Mutating an antibody Fv against the Gustavvirus head-to-tail stopper

Target, the head-to-tail stopper of an unclassified Gustavvirus (possibly one domain of it): MNHRLGSLPTIGLNNTAPGLHEHGLAKLEIGYPCQCGETVRVSVIQPTDVWTDATAVSYHVSDLGRRAREAWGAHVRGEL

Starting Fv, with heavy (H:) and light (L:) chains each numbered sequentially: VH: EVQLVESGGGLVQPGGSLRLSCAASGFTLSSYTIHWVRQAPGKGLEWVGWIRVRDGKTDYADSVKGRFTISADTSKNTAYLQMNSLRAEDTAVYYCARREIDTSYWGQGTLVTVSS VL: DIQMTQSPSSLSASVGDRVTITCRASQDIFDLLAWYQQKPGKAPKLLIYSADSLKSGVPSRFSGSGSGTDFTLTISSLQPEDFATYYCQQEHSRPLTFGQGTKVEIK

In silico complex, binder last:
Amino acid sequence: MNHRLGSLPTIGLNNTAPGLHEHGLAKLEIGYPCQCGETVRVSVIQPTDVWTDATAVSYHVSDLGRRAREAWGAHVRGEL
Amino acid sequence: EVQLVESGGGLVQPGGSLRLSCAASGFTLSSYTIHWVRQAPGKGLEWVGWIRVRDGKTDYADSVKGRFTISADTSKNTAYLQMNSLRAEDTAVYYCARREIDTSYWGQGTLVTVSS
Amino acid sequence: DIQMTQSPSSLSASVGDRVTITCRASQDIFDLLAWYQQKPGKAPKLLIYSADSLKSGVPSRFSGSGSGTDFTLTISSLQPEDFATYYCQQEHSRPLTFGQGTKVEIK
Repeated sequence: MNHRLGSLPTIGLNNTAPGLHEHGLAKLEIGYPCQCGETVRVSVIQPTDVWTDATAVSYHVSDLGRRAREAWGAHVRGEL
Repeated sequence: EVQLVESGGGLVQPGGSLRLSCAASGFTLSSYTIHWVRQAPGKGLEWVGWIRVRDGKTDYADSVKGRFTISADTSKNTAYLQMNSLRAEDTAVYYCARREIDTSYWGQGTLVTVSS
Repeated sequence: DIQMTQSPSSLSASVGDRVTITCRASQDIFDLLAWYQQKPGKAPKLLIYSADSLKSGVPSRFSGSGSGTDFTLTISSLQPEDFATYYCQQEHSRPLTFGQGTKVEIK
């Protein structure tokens, strides 16, 4: 089974967790599905007023890309 | 203080079986993933597989899949490589390793020779 | 499987030389690449992770660069203890394949 970064990710924004909404924060979560049946998830907390649909994901592209690559590597090594 | 020590290597005939041990000290095996990597004499490194000890999930290189099984006994803080249906091309020094993004710990290796 | 091709397979150099070793992946592996050093009779030792991050305790004369398919390990001023075989390893896909190695010898 081939574990590849670059599959179409799923994107979710969640501000219902305790403490996030009342402080103007949201949890952005991106899921990278793997052919092994697992999903590698990366998340970041960000101000809700900087989020719009797909463009909010690009707001932190460099930092989120690094987190995704680290999480994917961890998955491949069996850490996650 | 983290140490890994392989043992159980030796001479075995083609078609035979052998079990290698990877004894861990200085850390609790159940919190980590252990890799097996082998190196044929005078050749490069080849990844064999890993075990995520917490839940027992494994993965293997195609060259050993179906013949080799990685397991762990947390009560003995030891991982194992069970090798069945051995072939001459399995002759190698076998290492176990704990690997995170920025750290790696390896044992000294144990030699397995498959010869008639 | 992702193939990793190192160049050169061996080289001879003098103490103080700048040494460059390259590693090419058969497909995009982003920065998911590690470099190892191995001396005869010893286990490999991690030098570089994530293509360009130096492992703690590794001398600063070692550096890594590259992303995508082309990667380089550089030793800025070769020391006597640096004569060894060097391997790259990709961590993008299982199996976690290594390059064939580059042997660095004393001239």

All structures and binding effects here are computed predictions, and none has been measured.

1. It is H: isoleucine 101 to proline whose consequences come first: predicted binding holds about level. H:Ile101, in CDR-H3, rests against the target's Glu70. Proline gives that up and only grazes Arg77 and Glu79, while H:Glu100 loses its contact with Glu79. These contacts seem to contribute little, and the starting design remains the incumbent.

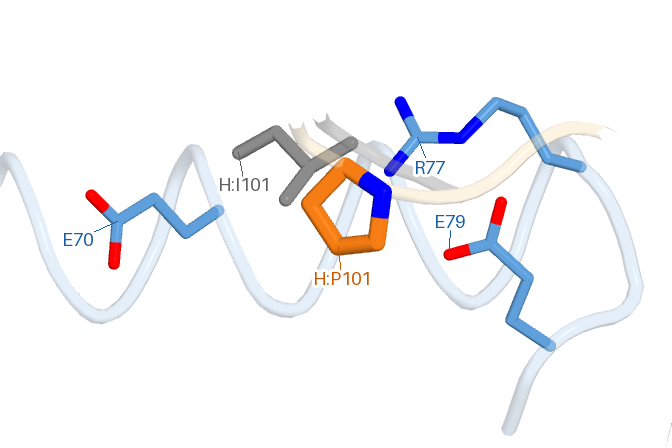
H: isoleucine 101 to proline near target Glu70, Arg77 and Glu79, with the old side chain gray, the new one orange and the target's residues blue. Each close-up shows one of several predicted models, with close polar atoms joined by dashes; the discussion ignores those that don't recur across predictions.

2. Under L: leucine 32 to lysine, predicted affinity goes down. L:Leu32, in CDR-L1, lies against the target's Arg69. The lysine variant cannot be placed reliably, so there are no new contacts to read. A positive charge beside that arginine is a plausible cause, and leucine stays.

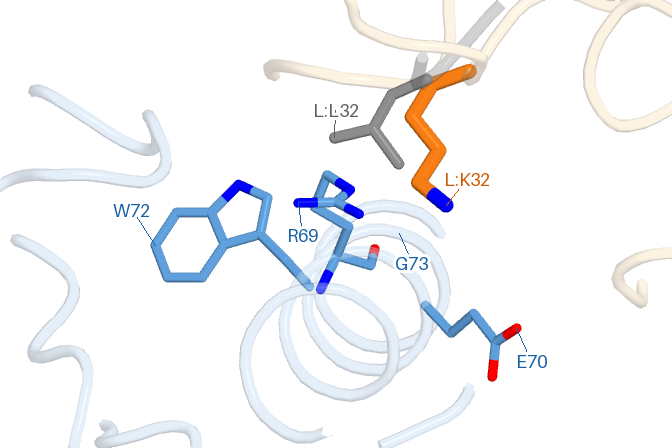
L: leucine 32 to lysine, with target Arg69, Glu70, Trp72 and Gly73.

3. Note that H: threonine 33 to phenylalanine, together with L: histidine 92 to phenylalanine, is expected to weaken the complex. H:Thr33, in CDR-H1, touches the target's Gly78 and hydrogen-bonds to its backbone. L:His92, in CDR-L3, touches the target's Arg4 and hydrogen-bonds with Leu5 and Trp72. Phenylalanine has no polar side-chain atoms and could be too bulky beside Gly78, but the new pose is uncertain and neither mutation can be blamed alone. Both are dropped.

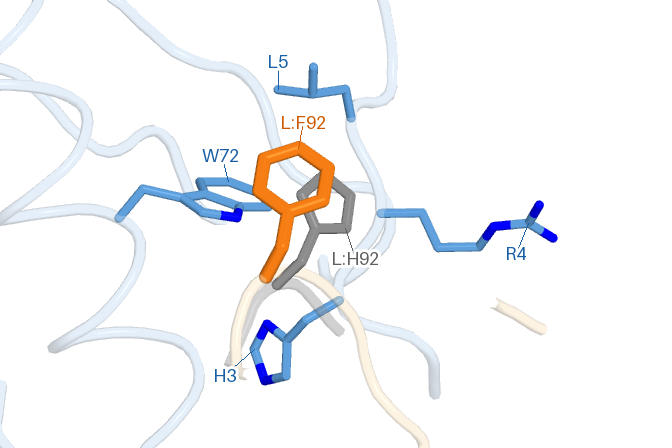
L: histidine 92 to phenylalanine, with target His3, Arg4, Leu5 and Trp72.

4. Let's talk about H: arginine 99 to tyrosine. It hurts predicted binding. H:Arg99, in CDR-H3, lies against the target's Arg77, so removing its like charge might look attractive. Yet the tyrosine variant has no dependable pose. Perhaps a broad, rigid ring does not fit where a flexible chain does, and the incumbent keeps arginine.

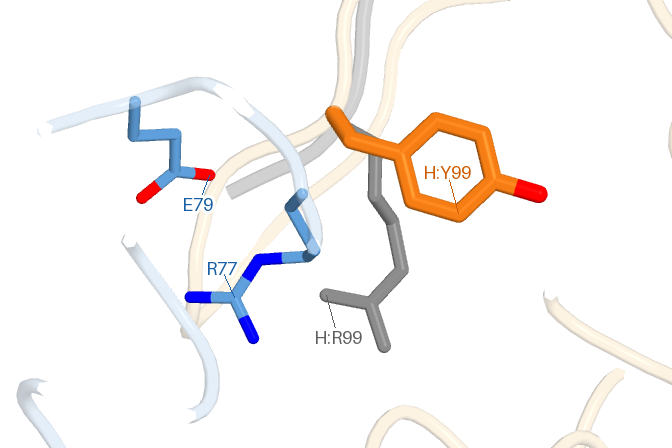
H: arginine 99 to tyrosine, with target Arg77 and Glu79.

5. Against the target, H: isoleucine 101 to arginine makes for a better binder in the prediction. Arginine keeps the contact with the target's Glu70 and adds a hydrogen bond from its own backbone to Glu79. A long, positive side chain probably suits a spot between these glutamates, although no salt bridge appears. This becomes the incumbent.

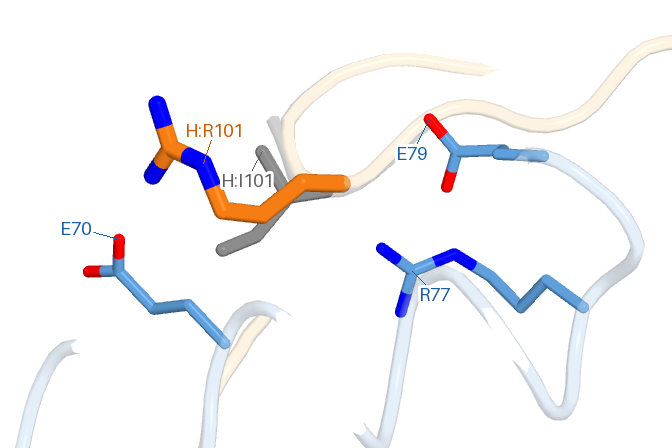
H: isoleucine 101 to arginine, with target Glu70, Arg77 and Glu79.

6. Here's what H: threonine 33 to alanine does: it raises predicted affinity. Alanine still touches the target's Gly78 but gives up the hydrogen bond to its backbone, and H:Arg52 now reaches Gly78 too. A smaller side chain may let the target's C-terminal loop settle closer, which seems worth more than the lost bond. Alanine is carried forward.

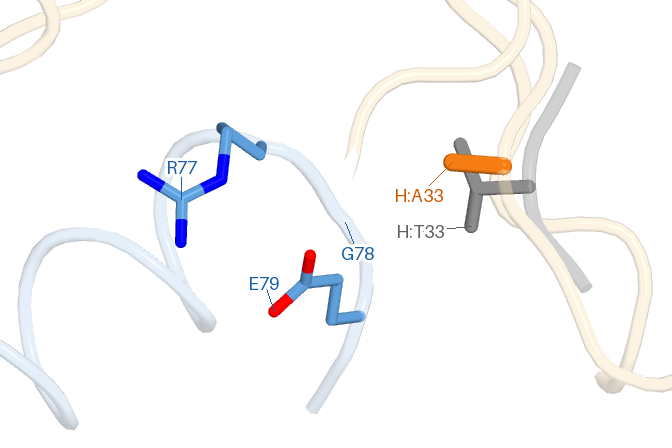
H: threonine 33 to alanine, with target Arg77, Gly78 and Glu79.

7. For L: leucine 32 to tyrosine, the forecast is that binding improves. Leucine meets only the target's Arg69, whereas tyrosine spreads across Leu5, Arg69, Trp72 and Gly73 and hydrogen-bonds to the Arg69 backbone. Elsewhere, L:Arg94 picks up a hydrogen bond to the target's His75 backbone, L:Phe30 and L:Asp31 stop resting against Arg69, and H:Arg101 loses its bond to Glu79. An uncharged ring with a polar tip apparently suits this helix face better than leucine or lysine. Tyrosine joins the incumbent.

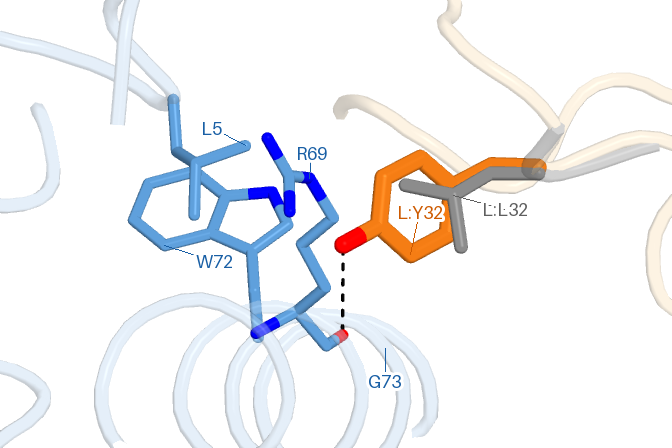
L: leucine 32 to tyrosine, with target Leu5, Arg69, Trp72 and Gly73 and the old binder overlaid on the new pose.

8. Under H: arginine 101 to lysine, computed affinity holds about steady. In the incumbent's current pose, arginine only brushes the target's Arg77 and Glu79. Lysine touches Glu70 and Arg77 and forms a salt bridge with Glu70, but H:Arg99 loses contact with Arg77, and L:Phe30 with Arg4. The gains and losses may cancel, and arginine stays.

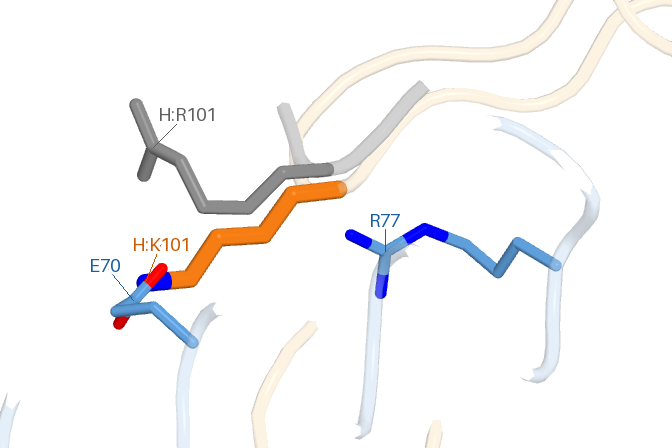
H: arginine 101 to lysine, with target Glu70 and Arg77.

9. The mutation L: arginine 94 to threonine is expected to strengthen the complex. L:Arg94, in CDR-L3, hydrogen-bonds to the backbone of the target's His75 and Val76. Threonine engages the target's N-terminus instead, nestling against His3, hydrogen-bonding to its backbone through both side chain and main chain, and bonding to Arg4 through its own backbone. H:Trp50 gains contact with His3 and Val76, and H:Asp59 gains a hydrogen bond to His3, while L:Phe30 lets go of Arg4 and Leu5. The shorter side chain probably makes room for His3 to sit between the two antibody chains. Threonine is kept.

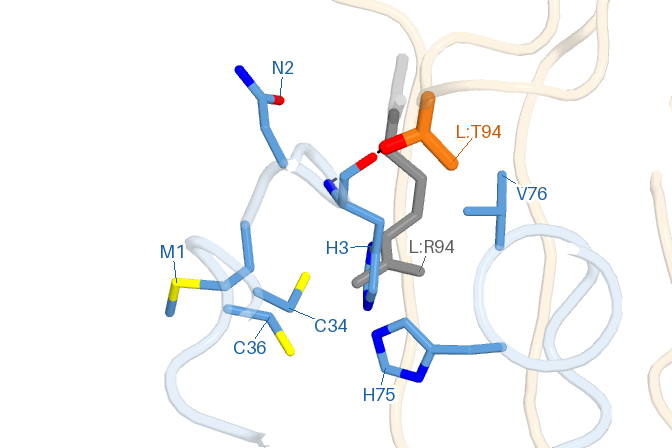
L: arginine 94 to threonine, with target residues including Met1, Asn2, His3, His75 and Val76.

10. Let's take H: tryptophan 50 to leucine. It hurts binding in the model. H:Trp50, in CDR-H2, covers the target's His3, Val76, Arg77 and Gly78 and hydrogen-bonds to the Val76 backbone. Leucine, smaller and with no ring NH to donate, hardly reaches this stretch. H:Asp59 loses its bond to His3 and L:Glu91 its salt bridge to Arg77, and a new contact between H:Arg54 and the target's Leu80 does not compensate. Tryptophan seems to organize its neighbors as well, and it stays.

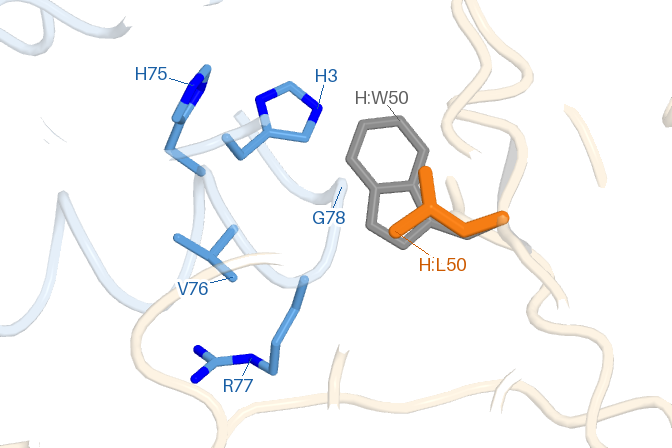
H: tryptophan 50 to leucine, with target His3, His75, Val76, Arg77 and Gly78.

11. Against the target, H: lysine 57 to serine plus L: histidine 92 to tyrosine makes for a better predicted binder. H:Lys57, in CDR-H2, touches the target's Cys36 and forms a salt bridge with Glu38, while serine does little more than brush Met1. L:Tyr92 keeps histidine's backbone hydrogen bond to the target's Trp72 and now also lies against that residue. The added aromatic contact is a tempting explanation, but the mutations arrive together and the credit cannot be divided. Both enter the incumbent.

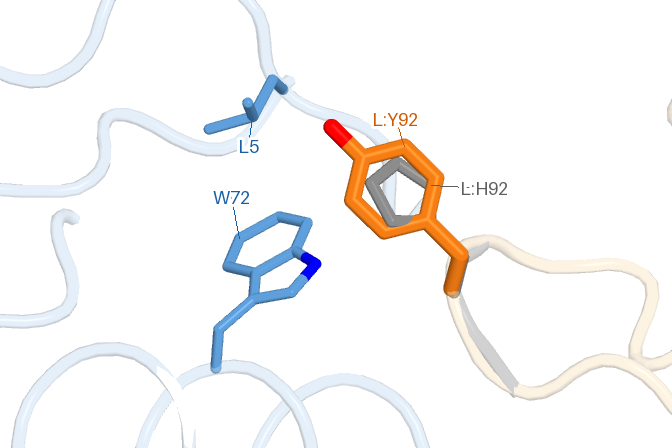
L: histidine 92 to tyrosine, with target Leu5 and Trp72.

12. Here's what L: glutamate 91 to glycine does: it lowers predicted affinity sharply. L:Glu91, in CDR-L3, lies against the target's Arg77 and forms a salt bridge with it. Glycine can do neither and has only glancing contact with Gly73 and Val76. This likely leaves Arg77 in the interface without its countercharge, and glycine may loosen the loop too. Glutamate is retained.

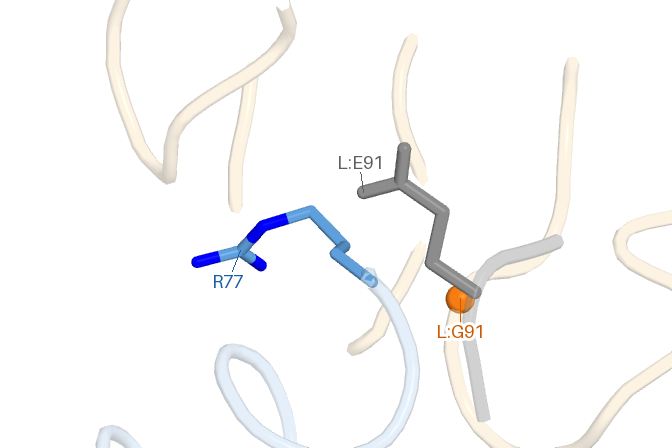
L: glutamate 91 to glycine, with target Arg77.

13. With H: arginine 101 to isoleucine and L: tyrosine 92 to histidine, both returns to starting residues, predicted binding worsens. H:Arg101 is by now against the target's Glu70 again, and isoleucine touches Arg77 instead. Histidine keeps the backbone hydrogen bond to the target's Trp72 but loses tyrosine's snug contact with it. The result agrees with steps 5 and 11, though it does not isolate either position. The incumbent stands.

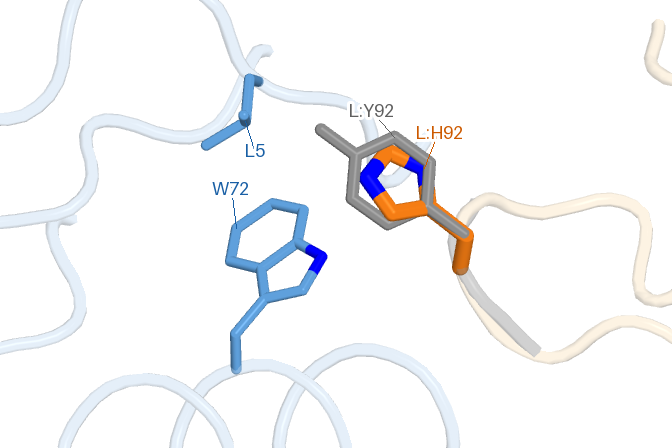
L: tyrosine 92 to histidine, with target Leu5 and Trp72.

14. Under H: glutamate 100 to glutamine, modelled affinity holds about steady. H:Glu100, in CDR-H3, touches the target's Glu79 despite their like charges. Glutamine keeps the contact and removes the charge. That repulsion apparently costs little, perhaps because water screens it, and the mutation is not adopted.

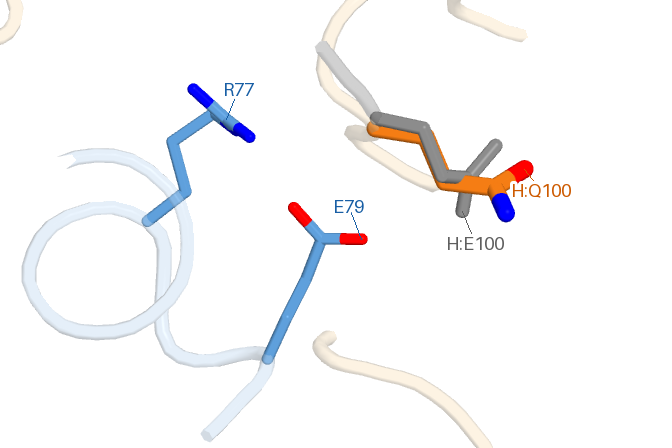
H: glutamate 100 to glutamine, with target Arg77 and Glu79.

15. Note that H: arginine 101 to lysine, now on the newer incumbent, is expected to leave the complex about as strong as before. Arginine rests against the target's Glu70, and lysine swaps that contact for a salt bridge. As in step 8, the bridge brings no clear gain, which suggests that either long, positive side chain will serve. Arginine remains.

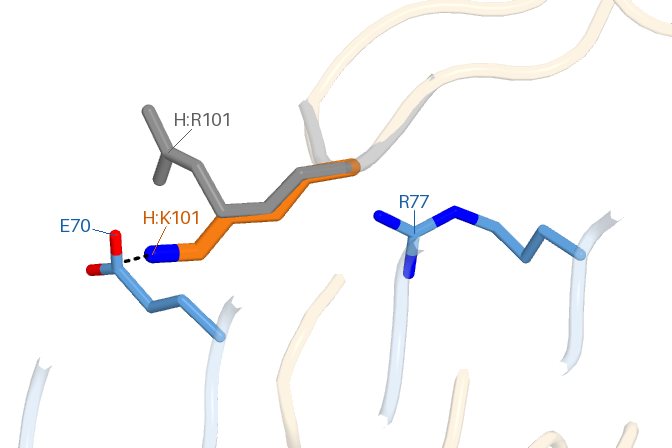
H: arginine 101 to lysine, with target Glu70 and Arg77.

16. Let's look at H: aspartate 59 to glycine. It hurts predicted binding badly. H:Asp59, in CDR-H2, touches and hydrogen-bonds to the target's His3, while glycine merely skims Met1. H:Trp50 also loses its hydrogen bond to the target's Val76 and its close contact with Val76 and Arg77. Taken with step 10, this suggests that the aspartate and tryptophan support each other around His3. Aspartate stays.

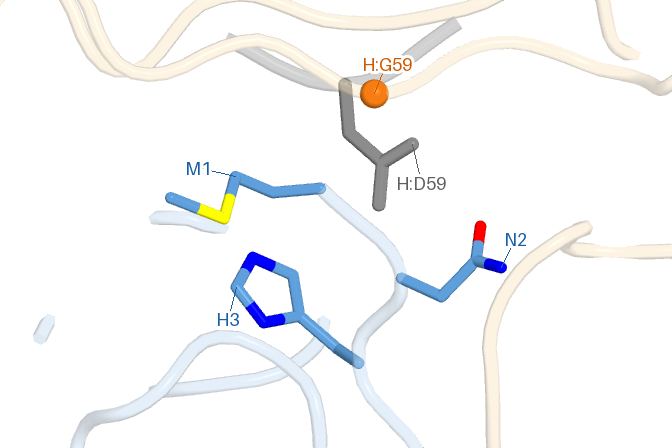
H: aspartate 59 to glycine, with target Met1, Asn2 and His3.

17. Against the target, H: arginine 99 to valine makes for an essentially unchanged binder by prediction. Valine makes only slight contact with the target's Arg77 and Glu79, so it sheds both arginine's close contact with Arg77 and the repulsion between them. These may offset each other. Since valine is tolerated, the trouble with tyrosine in step 4 looks more like ring bulk than loss of arginine. The incumbent is unchanged.

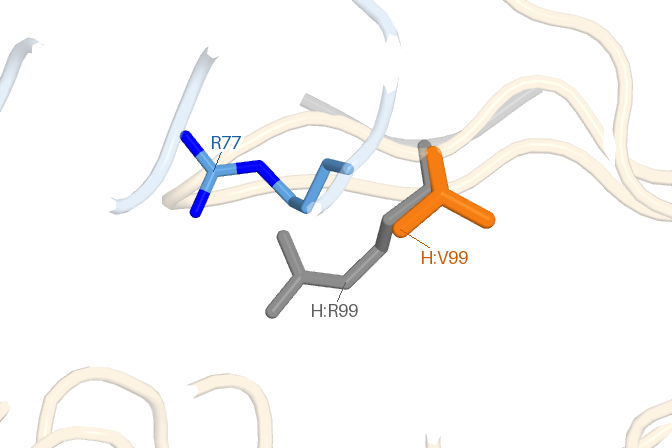
H: arginine 99 to valine, with target Arg77.

18. Here's what H: alanine 33 to aspartate does: it lowers computed affinity by a wide margin. Alanine sits against the target's Gly78. With aspartate the Fv adopts a different pose, in which the new residue hydrogen-bonds to the target's His21 and touches the like-charged Glu22. The close fit at Gly78 probably cannot accommodate a larger, charged group, so alanine is kept.

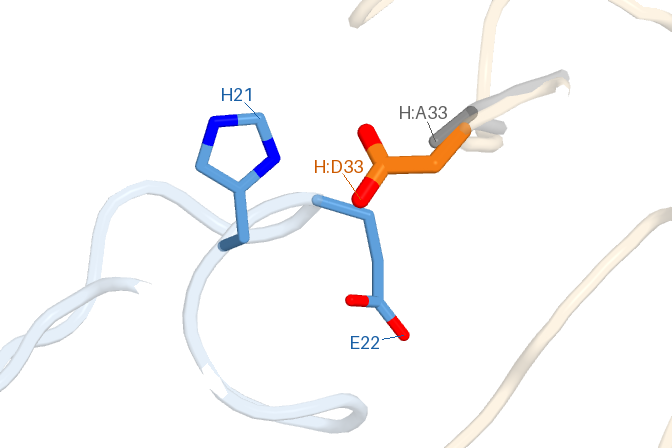
H: alanine 33 to aspartate, with target His21 and Glu22 and the old binder overlaid on the new pose.

The best design overall is the incumbent from step 11: VH: EVQLVESGGGLVQPGGSLRLSCAASGFTLSSYAIHWVRQAPGKGLEWVGWIRVRDGSTDYADSVKGRFTISADTSKNTAYLQMNSLRAEDTAVYYCARRERDTSYWGQGTLVTVSS VL: DIQMTQSPSSLSASVGDRVTITCRASQDIFDYLAWYQQKPGKAPKLLIYSADSLKSGVPSRFSGSGSGTDFTLTISSLQPEDFATYYCQQEYSTPLTFGQGTKVEIK

It differs from the start at H:Ala33, H:Ser57, H:Arg101, L:Tyr32, L:Tyr92 and L:Thr94. It is predicted to bind far better than the starting Fv, and its interface is modelled with confidence.

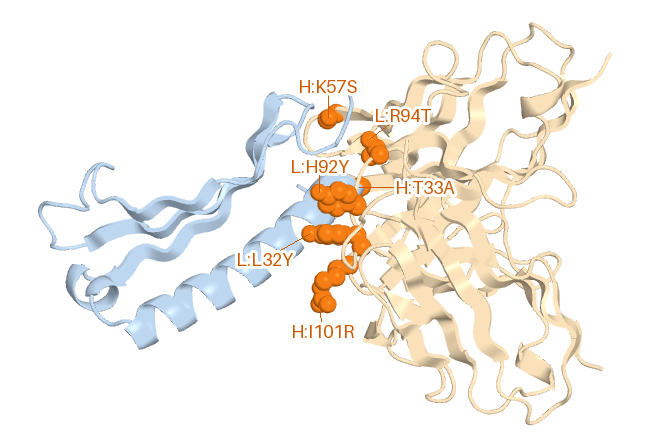
The whole final complex, with the target pale blue, the binder pale orange and the side chains that differ from the start as orange spheres.

The predictions favor a binder that holds the target's N-terminal His3 and Arg4 together with its C-terminal stretch from Arg69 to Leu80. At the center, they favor an acid at L:91 to pair with Arg77, tryptophan at H:50 to span His3 and Val76 through Gly78, aspartate at H:59 to hydrogen-bond to His3, and a short, polar threonine at L:94 to meet the N-terminal backbone. Along the helix, they favor tyrosine at L:32 and a long, positive side chain at H:101 near Glu70. Tyrosine at L:92 against Trp72 and serine at H:57 belong to the best design, but neither is tested alone. Facing Gly78, H:33 does best as a small, neutral alanine.

The predictions argue against stripping the side chains from L:91 or H:59 and against aspartate at H:33, the costliest mutations here. They also disfavor leucine at H:50, lysine at L:32 and tyrosine at H:99. Removing the like charges at H:99 or H:100 brings no clear predicted gain, so a charge pairing is best judged by where it sits and how the side chain fits.